The target is a fibronectin type-III domain-containing protein from Hypocreales.

Target sequence: MADVPSETSTASLRPEPIVEEEEVSVTNGTVAIRWDVKGGKDRPHKAYMNTNYRLEGSPNIQGITISSSIPVKVLCYGGNPDDSPDLVLDGPTDGKNTFTPIRLASYRVEAR

Starting antibody Fv, numbered sequentially along each chain: VH: EVQLVESGGGLVQPGGSLRLSCAASGFDIDDVKMSWVRQAPGKGLEWVSLIDTEGKTNYADSVKGRFIISRDNSKNTLYLQMNSLRAEDTAVYYCARLPLVSQMDVWGQGTTVTVSS VL: DIQLTQSPSFLSASVGDRVTITCRASQGSDYGAAWYQQKPGKAPKLLIYGGDNLQSGVPSRFSGSGSGTEFKLTISSLQPEDFATYYCQQRYSGSIYTFGQGTRLEIK

All structures and binding effects here come from computation, not measurement.

The first candidate is VL p.Tyr49Phe. This framework tyrosine rests against target Thr100 and hydrogen-bonds to the backbone of target Pro101. Taken alone, the variant is predicted to bind about as tightly as the starting design, which stays the working design. Phenylalanine keeps the Thr100 contact without the hydrogen bond, so the hydroxyl appears dispensable.

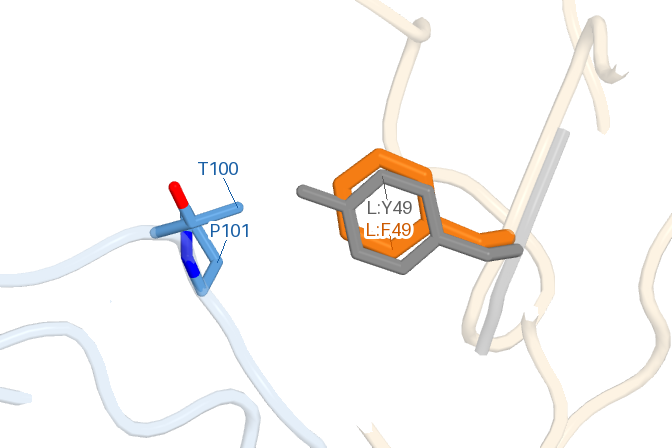
VL p.Tyr49Phe, old side chain gray and new orange, beside target Thr100 and Pro101 in blue. Throughout, dashed lines are the polar contacts of just the one model drawn; the discussion ignores those that don't recur across predictions.

VL p.Ser95Tyr replaces a CDR-L3 serine whose backbone hydrogen-bonds to target Asp83. The model gives greatly improved binding, and this becomes the working design. Tyrosine lies against Asp83 in place of that bond, probably covering loop surface that serine is too small to reach.

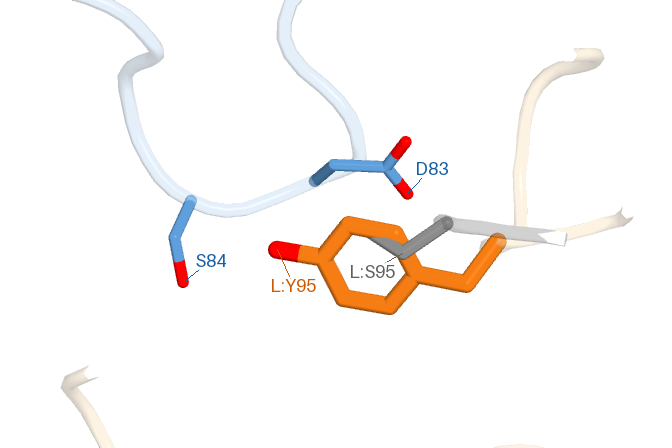
VL p.Ser95Tyr with target Asp83 and Ser84.

VL p.Tyr31Phe + p.Asn53Pro alters a CDR-L1 ring lying on target Gly78 and Gly79, and a CDR-L2 amide hydrogen-bonded to target Lys38 and Asn60. The prediction: a far worse binder. No reliable pose emerges. Proline cannot reproduce the amide's bonds and phenylalanine lacks a hydroxyl, but their effects cannot be separated.

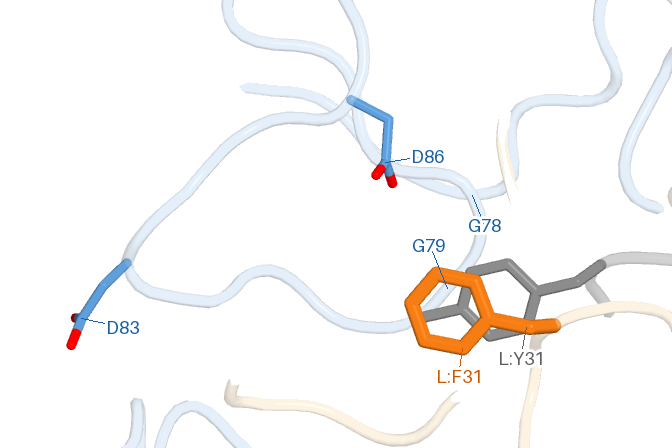
VL p.Tyr31Phe with target Gly78, Gly79, Asp83 and Asp86.

VL p.Tyr31His changes only the ring over the two target glycines. The variant shows sharply reduced binding in the model. Histidine reaches Gly78 but not Gly79, and several VH contacts rearrange. Glycines leave their backbone exposed, and a broad ring may cover it better than a small one.

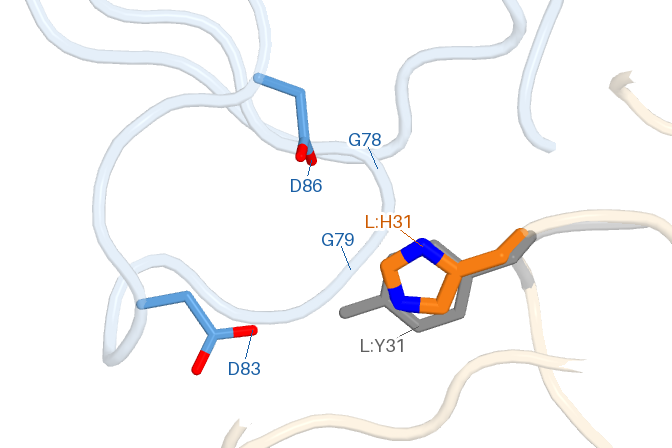
VL p.Tyr31His with target Gly78 and Gly79.

VH p.Leu100Gln swaps a CDR-H3 leucine that, in the working design, leans on target Ile102. In silico, affinity is about level, and the swap is not adopted. Glutamine still meets Ile102, suggesting that this contact tolerates a polar tip.

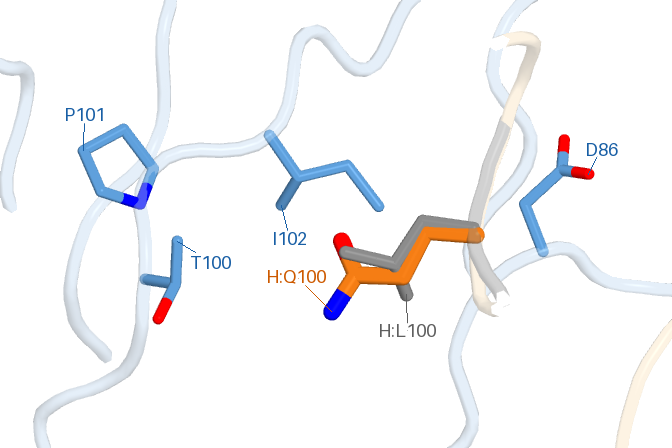
VH p.Leu100Gln with target Thr100, Pro101 and Ile102.

VL p.Tyr31Asn puts a short amide in place of the tyrosine on target Gly78 and Gly79. This variant is expected to bind far less tightly than the working design. Asparagine only grazes target Ser58, Gly78 and Arg103, and VL Gly94 loses its backbone bond to target Asp83. Again, coverage of the glycines seems to matter.

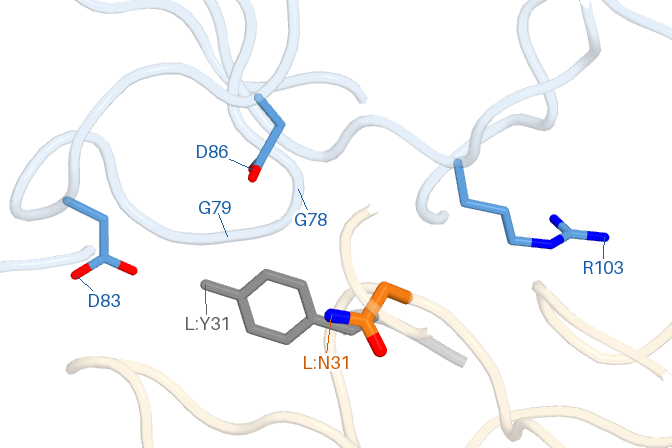
VL p.Tyr31Asn with target Gly78, Gly79 and Arg103.

VL p.Tyr95Gly removes the side chain resting on target Asp83. The computed result is severely impaired binding. The model finds no dependable pose, plausibly because the ring's packing is gone and glycine loosens the loop.

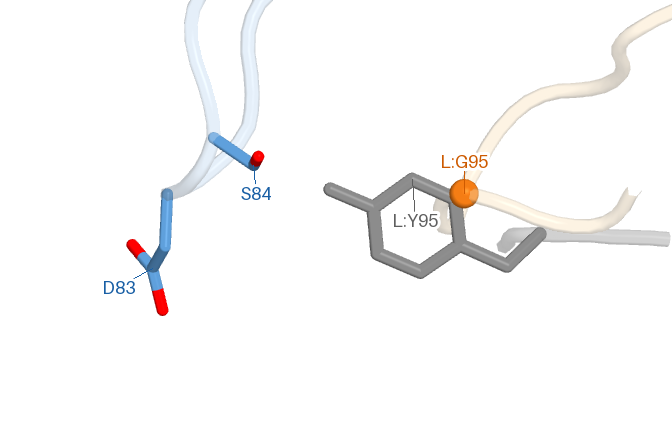
VL p.Tyr95Gly with target Asp83 and Ser84.

VL p.Ser93Val changes a CDR-L3 serine in only faint contact with target Asp82 and Asp83. The forecast: a much worse binder. The complex cannot be placed with confidence. Such light contacts do not explain the loss, though a branched, nonpolar group may suit this acidic neighborhood poorly.

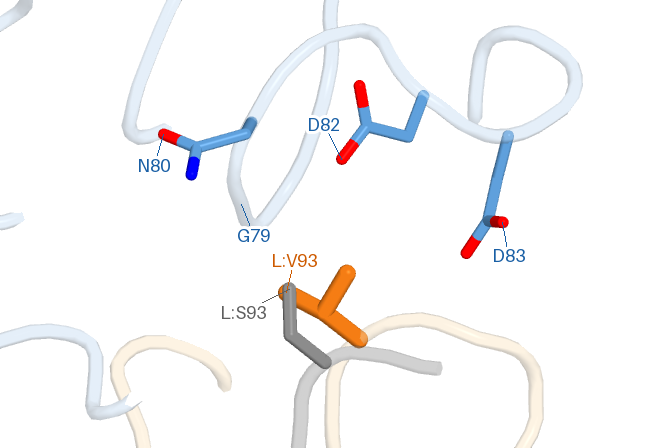
VL p.Ser93Val with target Asn80, Asp82 and Asp83.

VH p.Leu100Gln + VL p.Asp30Thr combines two swaps. The leucine contacts target Ile102, while the CDR-L1 aspartate touches target Ala105 and bonds through its backbone to target Ser58. The variant shows improved predicted binding, and both swaps enter the working design. VL Thr30 keeps Ala105 and hydrogen-bonds to the backbone of target Gly78, VH Gln100 just brushes Ile102, and VH Lys56 gains a bond to the backbone of target Asp82. Since the glutamine alone changed little, threonine is the likelier contributor, although the two may cooperate.

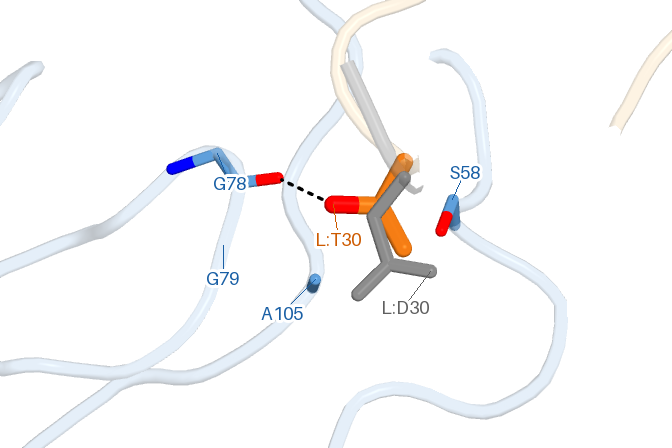
VL p.Asp30Thr with target Ser58, Gly78 and Ala105.

VL p.Thr30Ile + p.Arg91Tyr replaces that threonine, with its Gly78 and Ala105 contacts, and a CDR-L3 arginine salt-bridged to target Asp83 and Asp86. In silico, affinity declines relative to the working design. The pose shifts, with isoleucine against target Gly57 and Ser58 and tyrosine against target Gly79. Losing either the threonine's hydrogen bond or the charge pairing could be responsible.

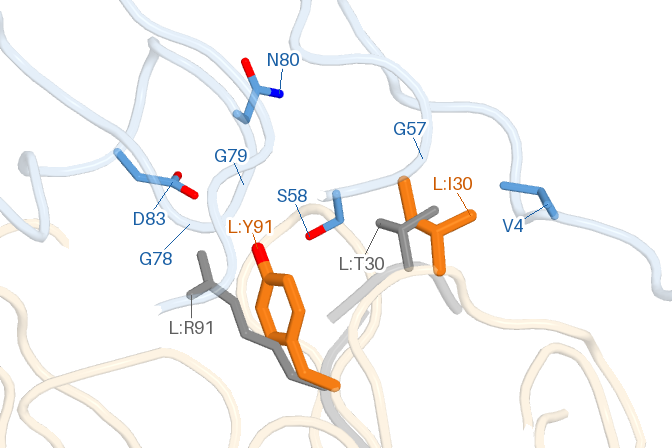
VL p.Thr30Ile + p.Arg91Tyr, the old binder overlaid on the new pose, with target Gly57, Ser58, Gly79 and Asp83.

VL p.Tyr31Leu places an aliphatic side chain where the ring covers target Gly78 and Gly79. Taken alone, it is predicted to weaken binding greatly. Leucine touches only Gly78, the binder shifts, and VL Arg91 loses its salt bridge to target Asp83. Hydrophobicity apparently cannot substitute for tyrosine's flat shape and reach.

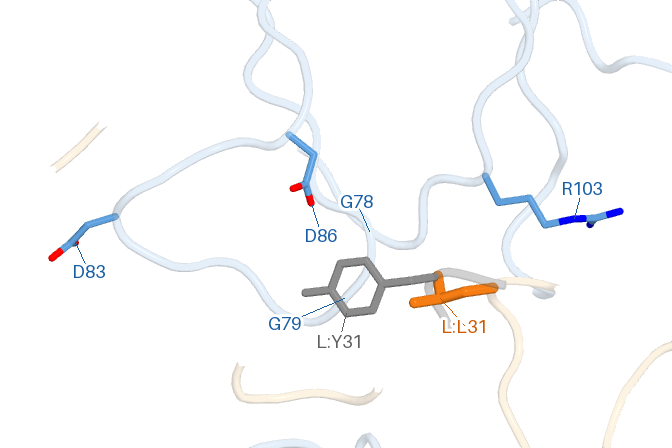
VL p.Tyr31Leu with target Gly78, Gly79 and Asp83.

VL p.Tyr92Leu swaps a CDR-L3 tyrosine that scarcely meets target Asp83. The model reports strongly impaired binding. Leucine makes no lasting target contact, the pose moves, and VH Asp52 and Glu54 both lose their hydrogen bonds to target Ser84. The tyrosine may support the binder's own loops.

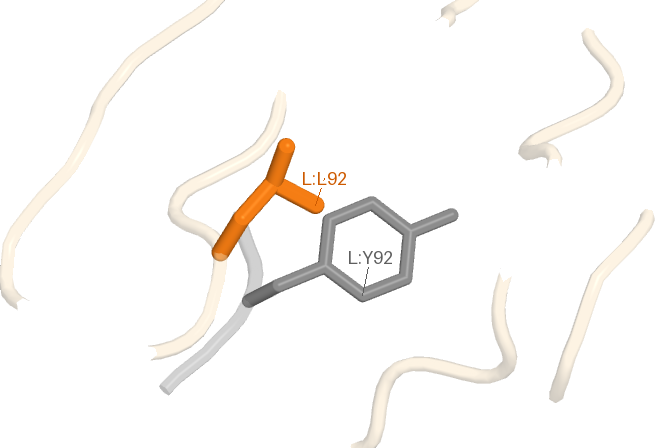
VL p.Tyr92Leu, with no target residue close enough to be drawn.

VL p.Gly94Gln adds a side chain where the CDR-L3 backbone hydrogen-bonds to target Asp83. The computed verdict: a far worse binder. Glutamine bonds to and packs against target Asp82 and Ser84, but the backbone bond disappears, as do the links from VL Arg91 to Asp83, VH Glu54 to Ser84 and VH Lys56 to Asp82. The new contacts seem to displace a more valuable network.

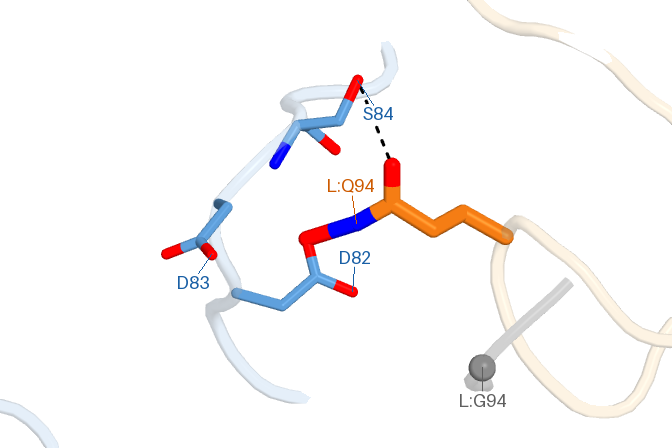
VL p.Gly94Gln, the old binder overlaid on the new pose, with target Asp82, Asp83 and Ser84.

VH p.Val101Gly strips away a CDR-H3 side chain that sits against target Ile102. The variant shows improved binding in the model and becomes the working design. Glycine itself only skims target Asp86, but neighboring VH Gln100 now packs against Ile102 and hydrogen-bonds to the backbone of target Thr100 and Pro101. Extra room or flexibility may let the glutamine settle there.

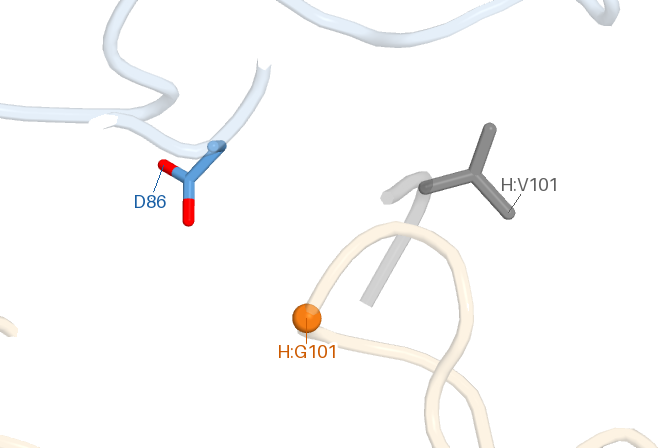
VH p.Val101Gly, the old binder overlaid on the new pose, with target Asp86.

VH p.Gln100Val replaces that glutamine, with its two backbone partners and its Ile102 contact. In silico, affinity falls below that of the working design. Valine touches target Leu87 instead, being shorter and unable to hydrogen-bond through its side chain. Leucine matched glutamine earlier, so the amide's value may depend on having glycine next door.

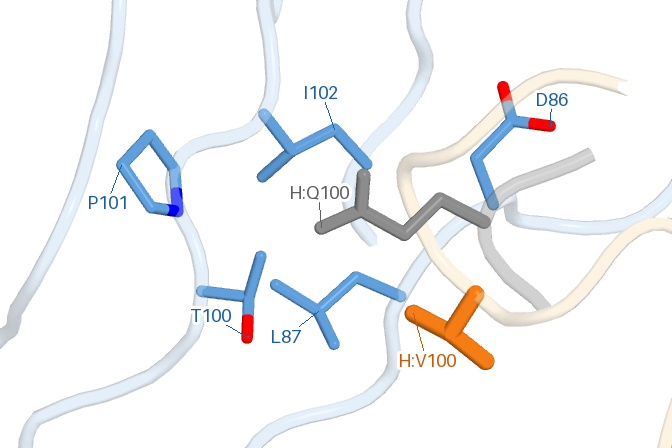
VH p.Gln100Val with target Leu87, Thr100, Pro101 and Ile102.

VL p.Asp52Ser + p.Gly94Tyr changes a CDR-L2 aspartate, hydrogen-bonded to target Asn60 and salt-bridged to target Arg103, along with the glycine bonded to target Asp83. Together, the swaps are expected to make binding far less tight. No trustworthy pose results. Crowding at VL position 94 would fit the glutamine result, but the serine may share the blame.

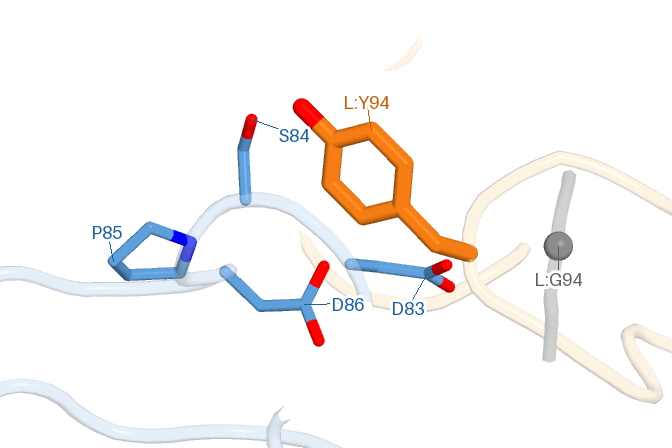
VL p.Gly94Tyr, overlaid on the earlier design's pose, with target Asp83, Ser84, Pro85 and Asp86.

VL p.Asp52Asn neutralizes the aspartate that engages target Asn60 and Arg103. The model gives essentially unaltered binding, and the working design stands. Asparagine hydrogen-bonds to both partners, which suggests that the charge is not required.

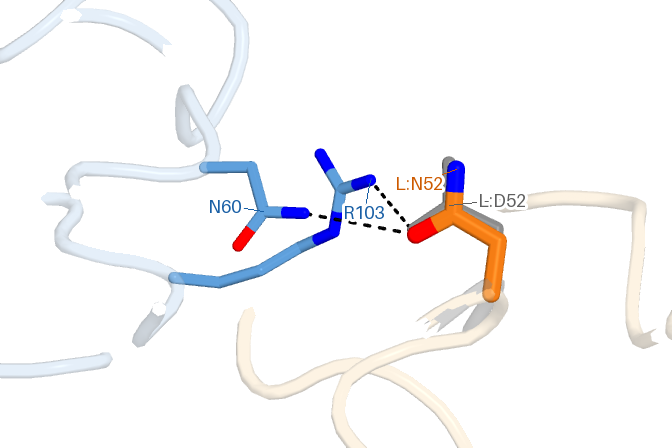
VL p.Asp52Asn with target Asn60 and Arg103.

The best design overall carries VH p.Leu100Gln + p.Val101Gly and VL p.Asp30Thr + p.Ser95Tyr. Its interface is modelled with confidence, and it is predicted to bind far better than the start.

Final sequence: VH: EVQLVESGGGLVQPGGSLRLSCAASGFDIDDVKMSWVRQAPGKGLEWVSLIDTEGKTNYADSVKGRFIISRDNSKNTLYLQMNSLRAEDTAVYYCARLPQGSQMDVWGQGTTVTVSS VL: DIQLTQSPSFLSASVGDRVTITCRASQGSTYGAAWYQQKPGKAPKLLIYGGDNLQSGVPSRFSGSGSGTEFKLTISSLQPEDFATYYCQQRYSGYIYTFGQGTRLEIK

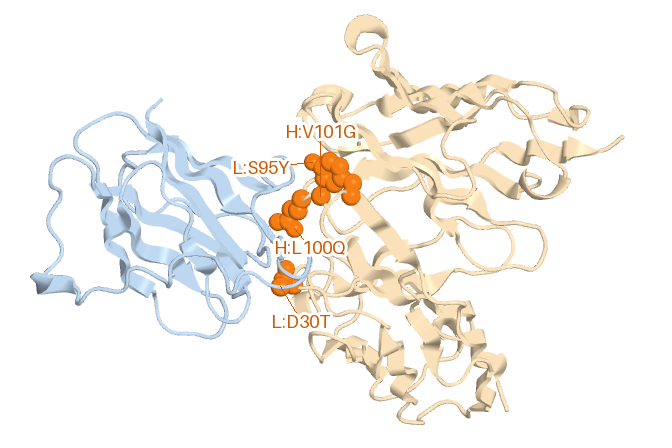
The final complex, target pale blue and binder pale orange, with side chains that differ from the start as orange spheres.

The predictions favor a binder that closely fits the target loop from Gly78 to Ser84, together with nearby Asp86. That means tyrosine at VL 31 over the two glycines, tyrosine at VL 95 against Asp83, and glycine at VL 94 so that the backbone can approach. VL Arg91 and VH Lys33 supply positive charge to the target's aspartates, while VH Asp52 and Glu54 hydrogen-bond to its Ser84. VL Thr30 offers a small hydrogen-bonding side chain to the Gly78 backbone.

Along target Thr100 to Ile102, the models prefer glutamine at VH 100 beside glycine at VH 101, and accept either tyrosine or phenylalanine at VL 49. Target Lys38, Asn60 and Arg103 meet polar partners in VL Asn53, the VL Gly50 backbone, and aspartate or asparagine at VL 52. The predictions argue against shrinking VL Tyr31 or Tyr95, adding bulk at VL 94, or putting branched aliphatic residues in place of VL Tyr92 and Ser93, however little those two touch the target.